# A helical minibinder against an IS110 family transposase

The starting design was a 76-residue, three-helix minibinder modelled against an IS110 family transposase from Hungatella xylanolytica, possibly a single domain of that protein. All structures and binding effects described here were predicted by computation, and none was measured.

Target sequence: MKEKNRLPLNAFFVGIDIASRIHVISALDFNQQFFIKMKPVENTQEGAVLLESLIVDVLTANHQFKYVVIGMESTGFYGVHLANFLSSSELLTPFSVRVYCLNPKEVKKLQEILQ

Starting binder: NEAKKFIKKHSKYIMKKTNSPELKEILEKLEKLYKKLDKMLKGEDEIDEEELEKILWRIAILIIKLYKLYKKVKSQ

This is the structural model for those sequences.
Amino acid sequence: MKEKNRLPLNAFFVGIDIASRIHVISALDFNQQFFIKMKPVENTQEGAVLLESLIVDVLTANHQFKYVVIGMESTGFYGVHLANFLSSSELLTPFSVRVYCLNPKEVKKLQEILQ
Amino acid sequence: NEAKKFIKKHSKYIMKKTNSPELKEILEKLEKLYKKLDKMLKGEDEIDEEELEKILWRIAILIIKLYKLYKKVKSQ
Repeated sequence: MKEKNRLPLNAFFVGIDIASRIHVISALDFNQQFFIKMKPVENTQEGAVLLESLIVDVLTANHQFKYVVIGMESTGFYGVHLANFLSSSELLTPFSVRVYCLNPKEVKKLQEILQ
Repeated sequence: NEAKKFIKKHSKYIMKKTNSPELKEILEKLEKLYKKLDKMLKGEDEIDEEELEKILWRIAILIIKLYKLYKKVKSQ
């Protein structure tokens, strides 16, 4: 199946609002249907693993999704561990995971370091 | 369109309870993103895959911020 012919309709879009103790996730398809709806996870390794499993569960249950895009917004460095974890996930690699960070001062610099 | 219905429902609740500058900012950002998305889908702007992805995950985050504001207002 050619990626070009199914651009946004085959993507799973994950947004993560990063905080010091609890991150909140929402995830949508292109048609703006929820697949993860305001799910909290802890800012711990256990929370990162849970978040990974939530994403993988949706991807494996919904075969229209061929790739996953993860965006996060963070003040400071609270999201660095999670961004590194998700970017290097062996479970998400088959879905060509892309991780973006949004913070006016730090997001561009962080993405350059992680590349 | 589940996300748009979610936005409408929760923003109406917040407006009934308070005059929130934070709500106005969230809705303004969402309107801007949805307008850009609509232009790309109608062929009025060139489709850039990376920009489209950024629009969509940023929408997902703004909806979280809306929900957090909703919960704060609801708990008052």

Helix 3 of the binder lay across the target's strands. Its Leu56 touched target Phe13 and Phe30, and its Trp57 met target Gly71, Tyr100 and Leu102. Further along, binder Ile61 and Ile64 covered the surface around target Ile16, while Lys65 and Lys68 formed salt bridges with target Asp17. Helix 1 ran beside the target loop from Gln32 to Phe34, and helix 2 reached target Phe30 and Gln32.

Each design carried substitutions in the binder and was compared with the current lead, the best design up to that point.

## The rim and the long face of helix 3

I47F was expected to leave binding about the same. Binder Ile47, in the loop before helix 3, had no stable target partner, whereas phenylalanine reached target Pro8. That extra contact at the rim was not enough to displace the starting design.

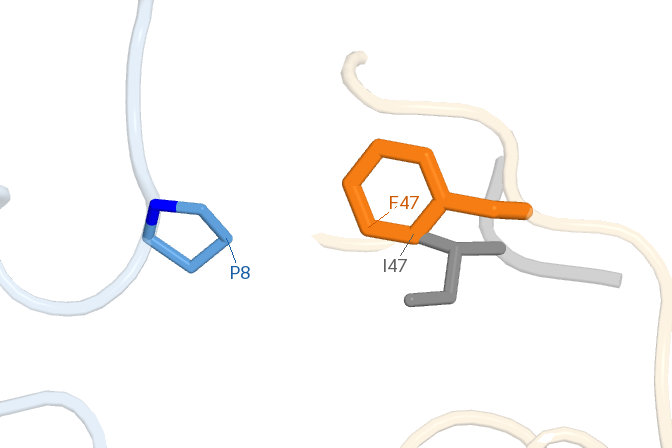
I47F beside target Pro8, with the old side chain in gray, the new one in orange and the target in blue. Throughout, dashed lines are the polar contacts of just the one model drawn; the description keeps to bonds found in a majority of the models.

L56D+Y67P was expected to hurt binding severely and was discarded. The binder adopted a different pose, with Asp56 contacting target Arg98 and Tyr100 instead of the two phenylalanines. Binder residue 67 moved from target Met38 to Gly15, Ile16 and Asp17. A charge facing aromatic rings and a proline within a helix were both plausible causes, but their effects could not be separated.

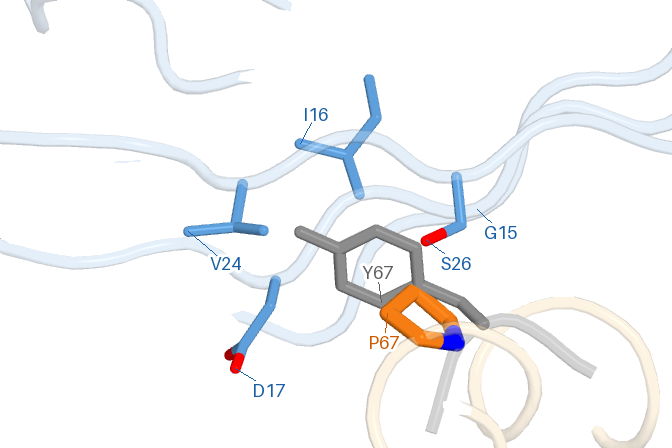
Y67P near target Gly15, Ile16 and Asp17, with the old binder laid onto the new pose.

For E49P, little change in binding was expected, and the current lead stayed. Proline removed the binder's salt bridge from this position to target Arg98 and made no lasting contact of its own. The bridge was apparently dispensable, and proline is often tolerated near the start of a helix.

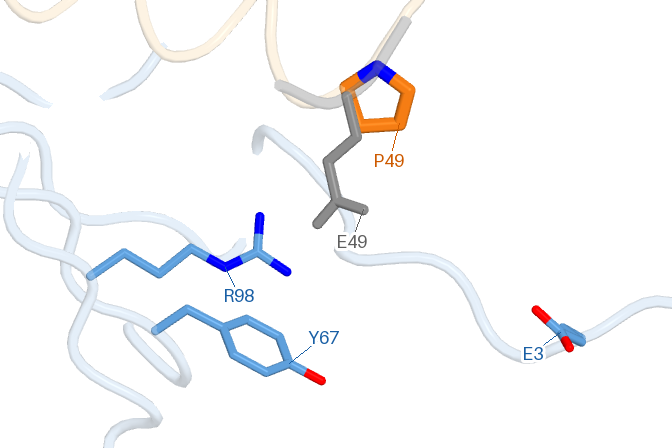
E49P with target Glu3, Tyr67 and Arg98.

L41V+W57K was expected to hurt greatly, so neither substitution was kept. In an altered pose, binder residue 41 touched target Pro8 instead of Phe30, while Lys57 retained target Tyr100 but lost Gly71 and Leu102. A charged side chain may have suited this largely nonpolar patch poorly, although the valine could also have contributed.

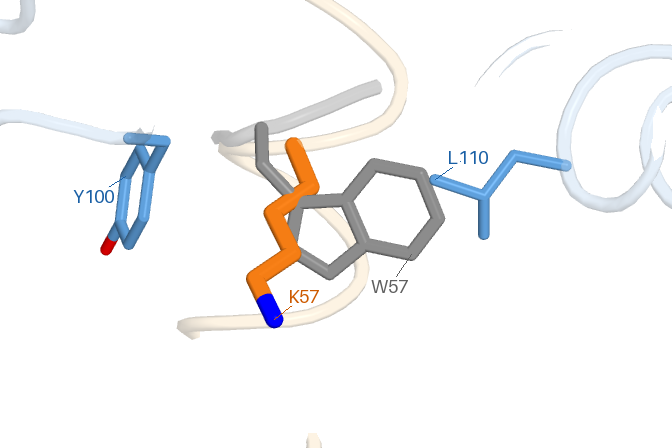
W57K near target Tyr100 and Leu110, with the old binder laid onto the new pose.

## The N-terminus and the surface around target Phe13

N1Q was expected to make no real difference and was not retained. Binder Asn1 had rested against target Gln32, whereas Gln1 formed a backbone-to-backbone hydrogen bond with target Asn31. Such a bond requires no particular side chain.

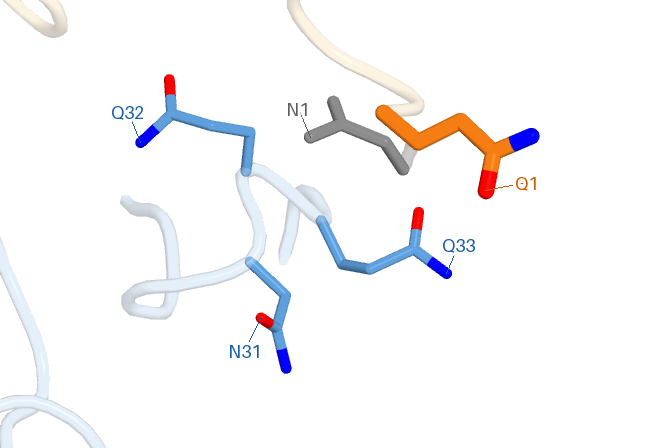
N1Q beside target Asn31, Gln32 and Gln33.

L56V was expected to help, and this design became the current lead. Valine kept leucine's contacts with target Phe13 and Phe30. Around it, binder Leu37 gained target Phe30, Ile47 gained target Leu7, and Glu53 gained target Phe13 while losing its hydrogen bond to target Tyr100. In this sequence, a shorter nonpolar side chain may have let its neighbours settle closer.

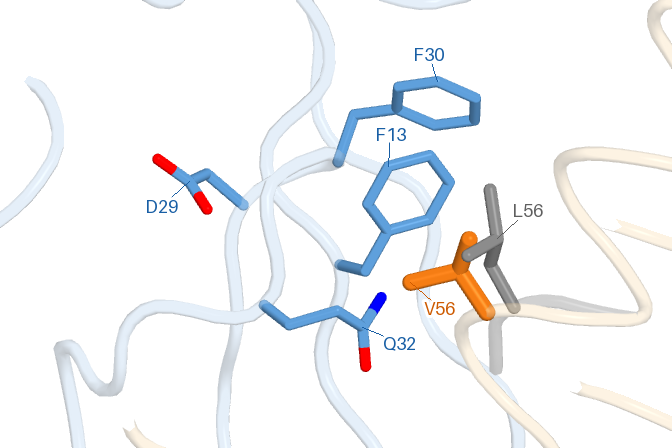
L56V with target Phe13, Asp29, Phe30 and Gln32.

A60H was expected to hurt badly and was dropped. Binder Ala60, midway along helix 3, had touched target Leu28 and made a backbone hydrogen bond to target Ser26. Histidine reached target Phe13, Val14, Gly15, Ala27 and Leu28, and bonded to the Gly15 backbone. Burying a rigid, polar ring against the strands probably cost more than these contacts returned.

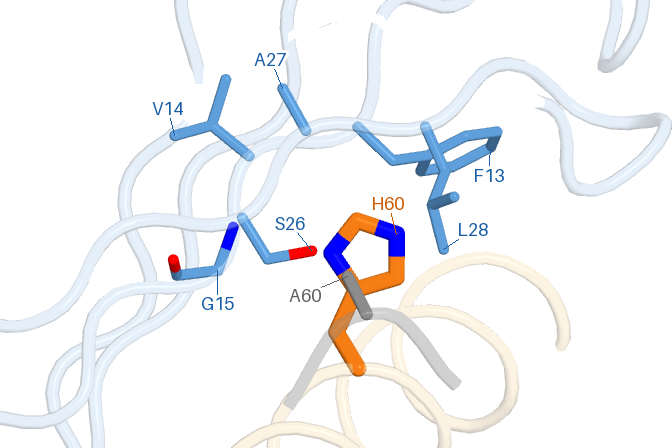
A60H among target Phe13 to Gly15 and Ser26 to Leu28.

With E53Y, binding was expected to hold level, and glutamate stayed. Binder Glu53 had a hydrogen bond to target Tyr67 and a salt bridge to target Arg98. Tyrosine lost both, kept target Pro8, Phe13 and Val69, and added Ala11. Nonpolar contact may have offset the lost polar interactions.

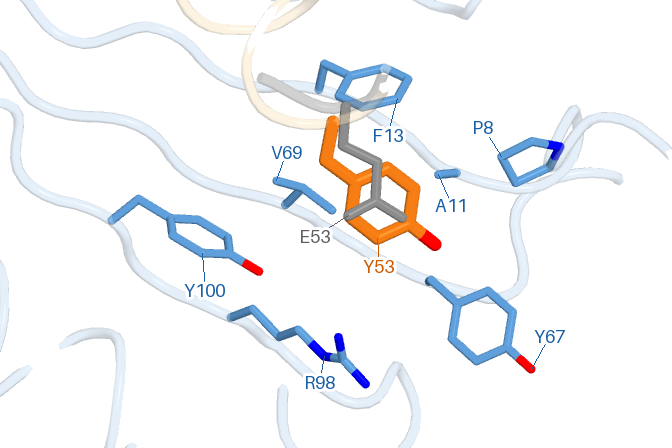
E53Y with target Pro8, Ala11, Phe13, Tyr67, Val69 and Arg98.

A3I+L52V was expected to hurt and was set aside. Binder Ile3 kept alanine's contacts with target Gln32 and Phe34, although neighbouring Asn1 and Glu2 lost backbone hydrogen bonds to that loop. Binder Val52 held target Pro8 and Phe30 but no longer reached Leu7. Either crowding at position 3 or the shorter reach at 52 could have been responsible.

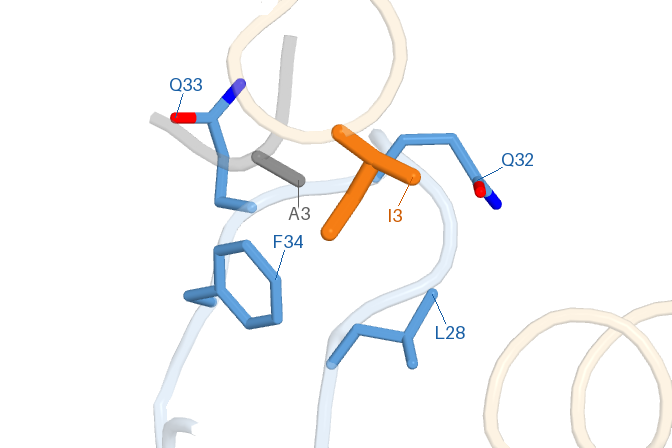
A3I beside target Leu28, Gln32, Gln33 and Phe34.

E2K+A60I was expected neither to help nor to hurt, leaving the current lead in place. Reversing the charge at binder position 2 removed a salt bridge to target Lys37. Binder Ile60 spread over target Phe13, Val14, Gly15, Ser26 and Leu28, much as histidine had. This suggested that histidine's problem was shape or polarity more than size alone, though the paired substitutions might have offset each other.

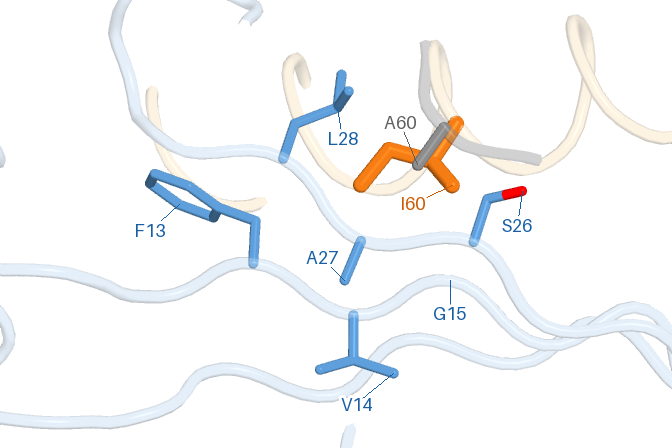
A60I among target Phe13 to Gly15 and Ser26 to Leu28.

The pair N1L+E49F was expected to hurt and went no further. Binder Leu1 kept the backbone bond to target Asn31 and added one to Gln32. Binder Phe49 exchanged a hydrogen bond with target Tyr67 for contact with Pro8. These contacts did not clearly explain the result, although both substitutions put greasy groups at edges that were probably exposed to water.

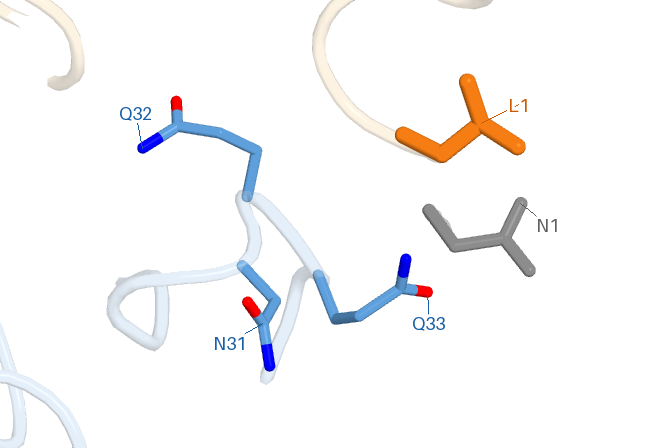
N1L beside target Asn31, Gln32 and Gln33.

## Helix 3 over the target's strands

W57L+I63L was expected to help, and both substitutions joined L56V in the current lead. Binder Leu57 gave up target Leu102, kept Gly71 and Tyr100, and added Phe13, Val14, Val69 and Ile70. Binder Leu63 kept target Phe34 while trading Met38 for Leu28. Leucine may have fitted the strand surface better than the broad tryptophan ring, but neither substitution was tested alone.

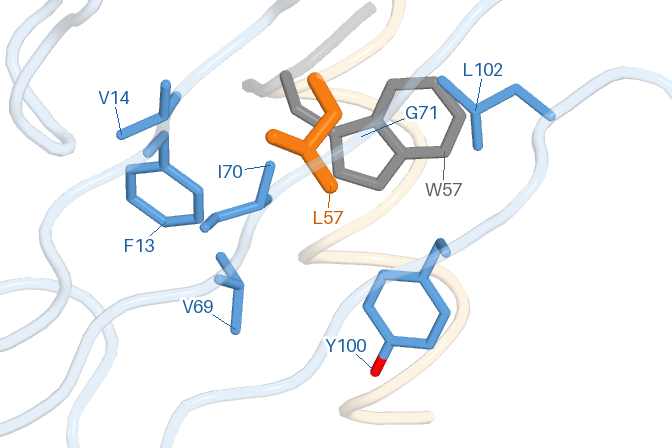
W57L with target Phe13, Val14, Val69 to Gly71, Tyr100 and Leu102.

The reversal V56L was expected to have little effect, so valine remained. Leucine touched target Phe13 and Phe30, as valine had, and added Gln32, while binder Leu37 lost target Phe30. Valine's earlier advantage therefore seemed to depend on the residues at binder positions 57 and 63.

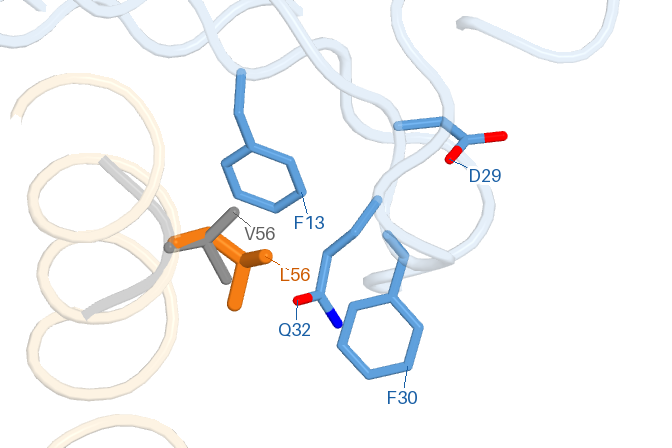
V56L with target Phe13, Asp29, Phe30 and Gln32.

No appreciable change was expected from E53K+A60V, which was not adopted. Binder Lys53 kept target Phe13, lost Val69 and the hydrogen bond to Tyr100, and met target Pro8 and Tyr67. Binder Val60 added target Gly15 to Ser26 and Leu28. Position 53 apparently did not require a negative charge, and position 60 again accepted an aliphatic group.

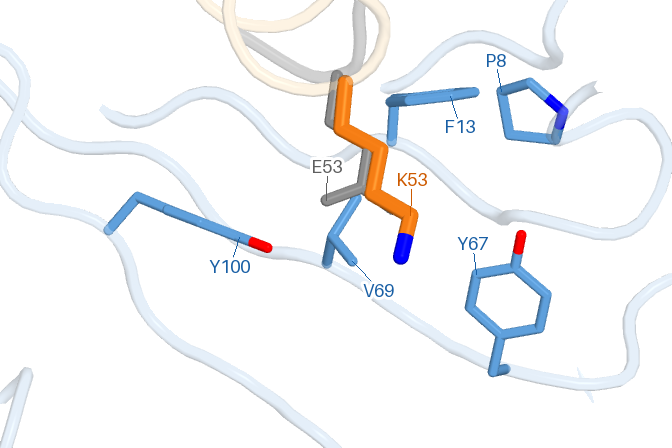
E53K with target Pro8, Phe13, Tyr67, Val69 and Tyr100.

A60P was expected to leave binding roughly unchanged, and alanine stayed. Proline lost the backbone hydrogen bond to target Ser26 but lay against Gly15, Ser26 and Leu28. Proline usually strains the middle of a helix, so its compact, nonpolar fit may have compensated here.

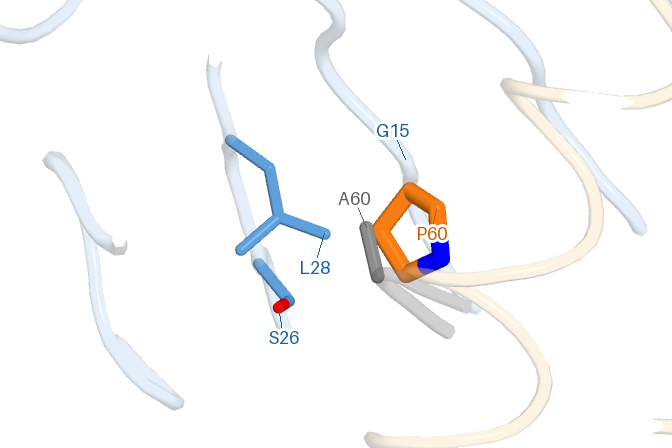
A60P against target Gly15, Ser26 and Leu28.

K54W+I64Y was expected to hurt by a wide margin and was rejected. Binder Trp54 left target Tyr100, kept Leu102 and reached Val107 and Leu110. Binder Tyr64 retained target Asp17, Val24 and Met38 but lost Ile16, Ile25 and Ser26. The salt bridge from binder Lys68 to target Asp17 also disappeared. One or both large rings may have kept the helix from seating closely.

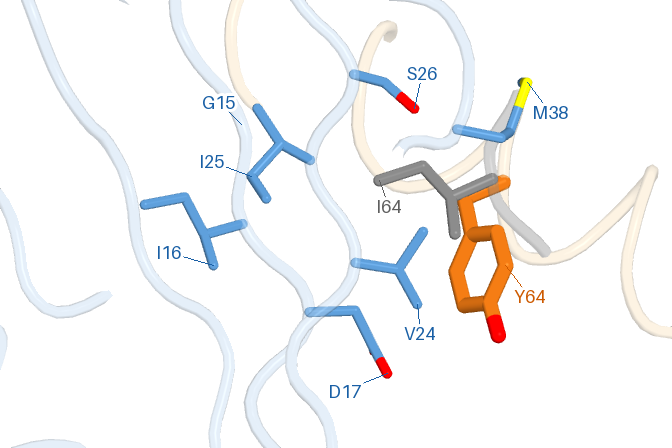
I64Y with target Gly15 to Asp17, Val24 to Ser26 and Met38.

## Along the target loop from Phe30 to Phe34

For L41W, the expected effect was negligible, and leucine was retained. Tryptophan preserved this helix 2 position's contact with target Phe30 and added Pro8. As at binder position 47, reaching that proline with an aromatic ring brought no predicted gain.

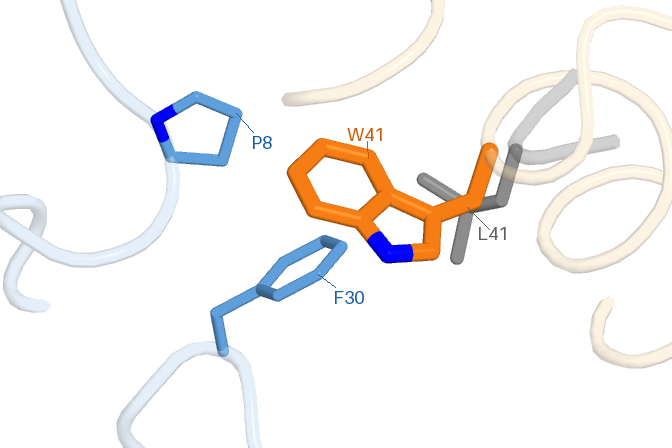
L41W beside target Pro8 and Phe30.

E2D+I59N was expected to be neutral and was not carried forward. Binder Asp2 preserved the contacts with target Gln33 and Phe34 and added a backbone bond to Gln32. Binder Ile59 had only grazed target Gln32, and asparagine found no regular partner, so there was probably little to lose.

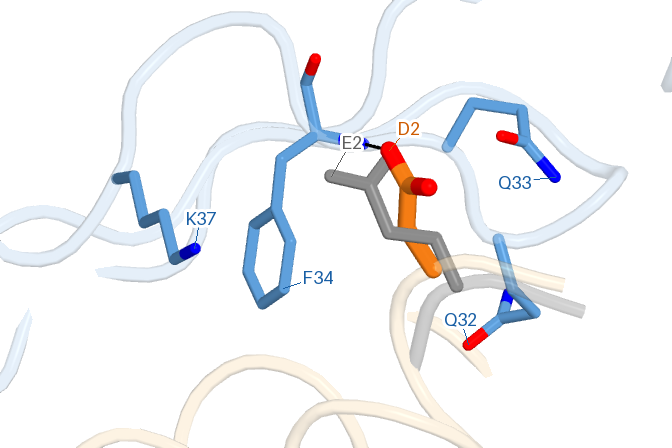
E2D with target Gln32, Gln33, Phe34 and Lys37.

Binding was expected to stay about the same with Y34A, and the current lead stood. Binder Tyr34 had leaned on target Gln32 and hydrogen-bonded to it, while alanine did neither. That bond may have been worth little because water could replace it.

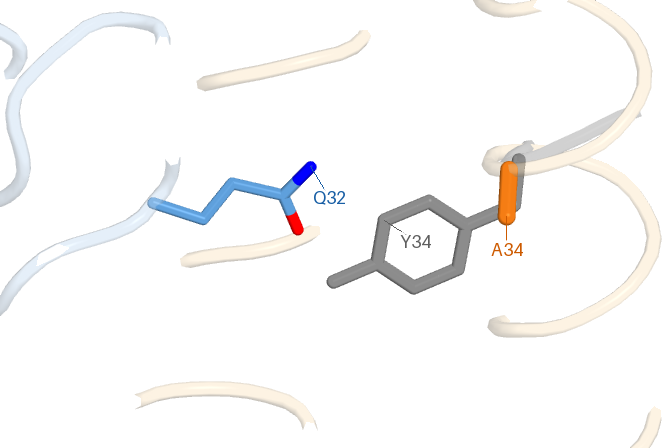
Y34A beside target Gln32.

## The whole interface

The best design overall carried L56V+W57L+I63L. It was predicted to bind better than the starting design, and its interface was modelled with confidence.

Final binder: NEAKKFIKKHSKYIMKKTNSPELKEILEKLEKLYKKLDKMLKGEDEIDEEELEKIVLRIAILLIKLYKLYKKVKSQ

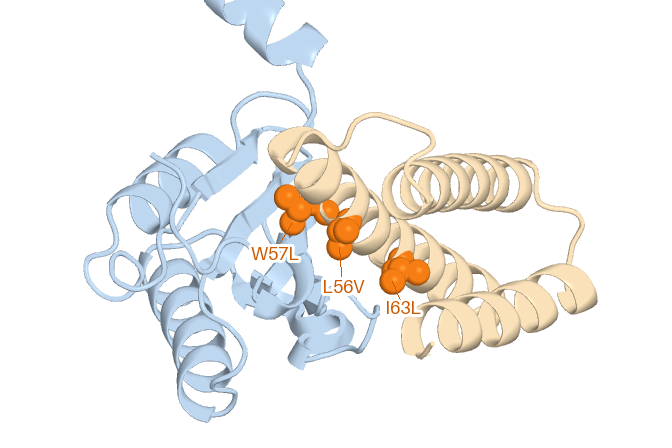
The final complex, with the target in pale blue, the binder in pale orange and the side chains changed by L56V+W57L+I63L as orange spheres.

For this target, the predictions favored a helix presenting medium-sized aliphatic side chains to the strands. That meant valine or leucine at binder position 56, against target Phe13 and Phe30, and leucines together at 57 and 63. Binder Ile61 and Ile64 continued this face, with Lys65 and Lys68 pairing with target Asp17, although positions 61, 65 and 68 were never varied. Position 60 accepted alanine or proline and, in paired designs, valine or isoleucine. Binder positions 1, 34, 41, 47, 49 and 53 tolerated the single substitutions tried without predicted gain.

The clearest thing to avoid was histidine at binder position 60. Paired designs also argued, less specifically, against charge at 56 or 57, proline at 67, large aromatics at 54 and 64, greasy residues at 1 and 49, and enlarging residue 3 while shortening 52. Throughout, the predictions favored a close nonpolar fit along helix 3 over extra contacts at the rim.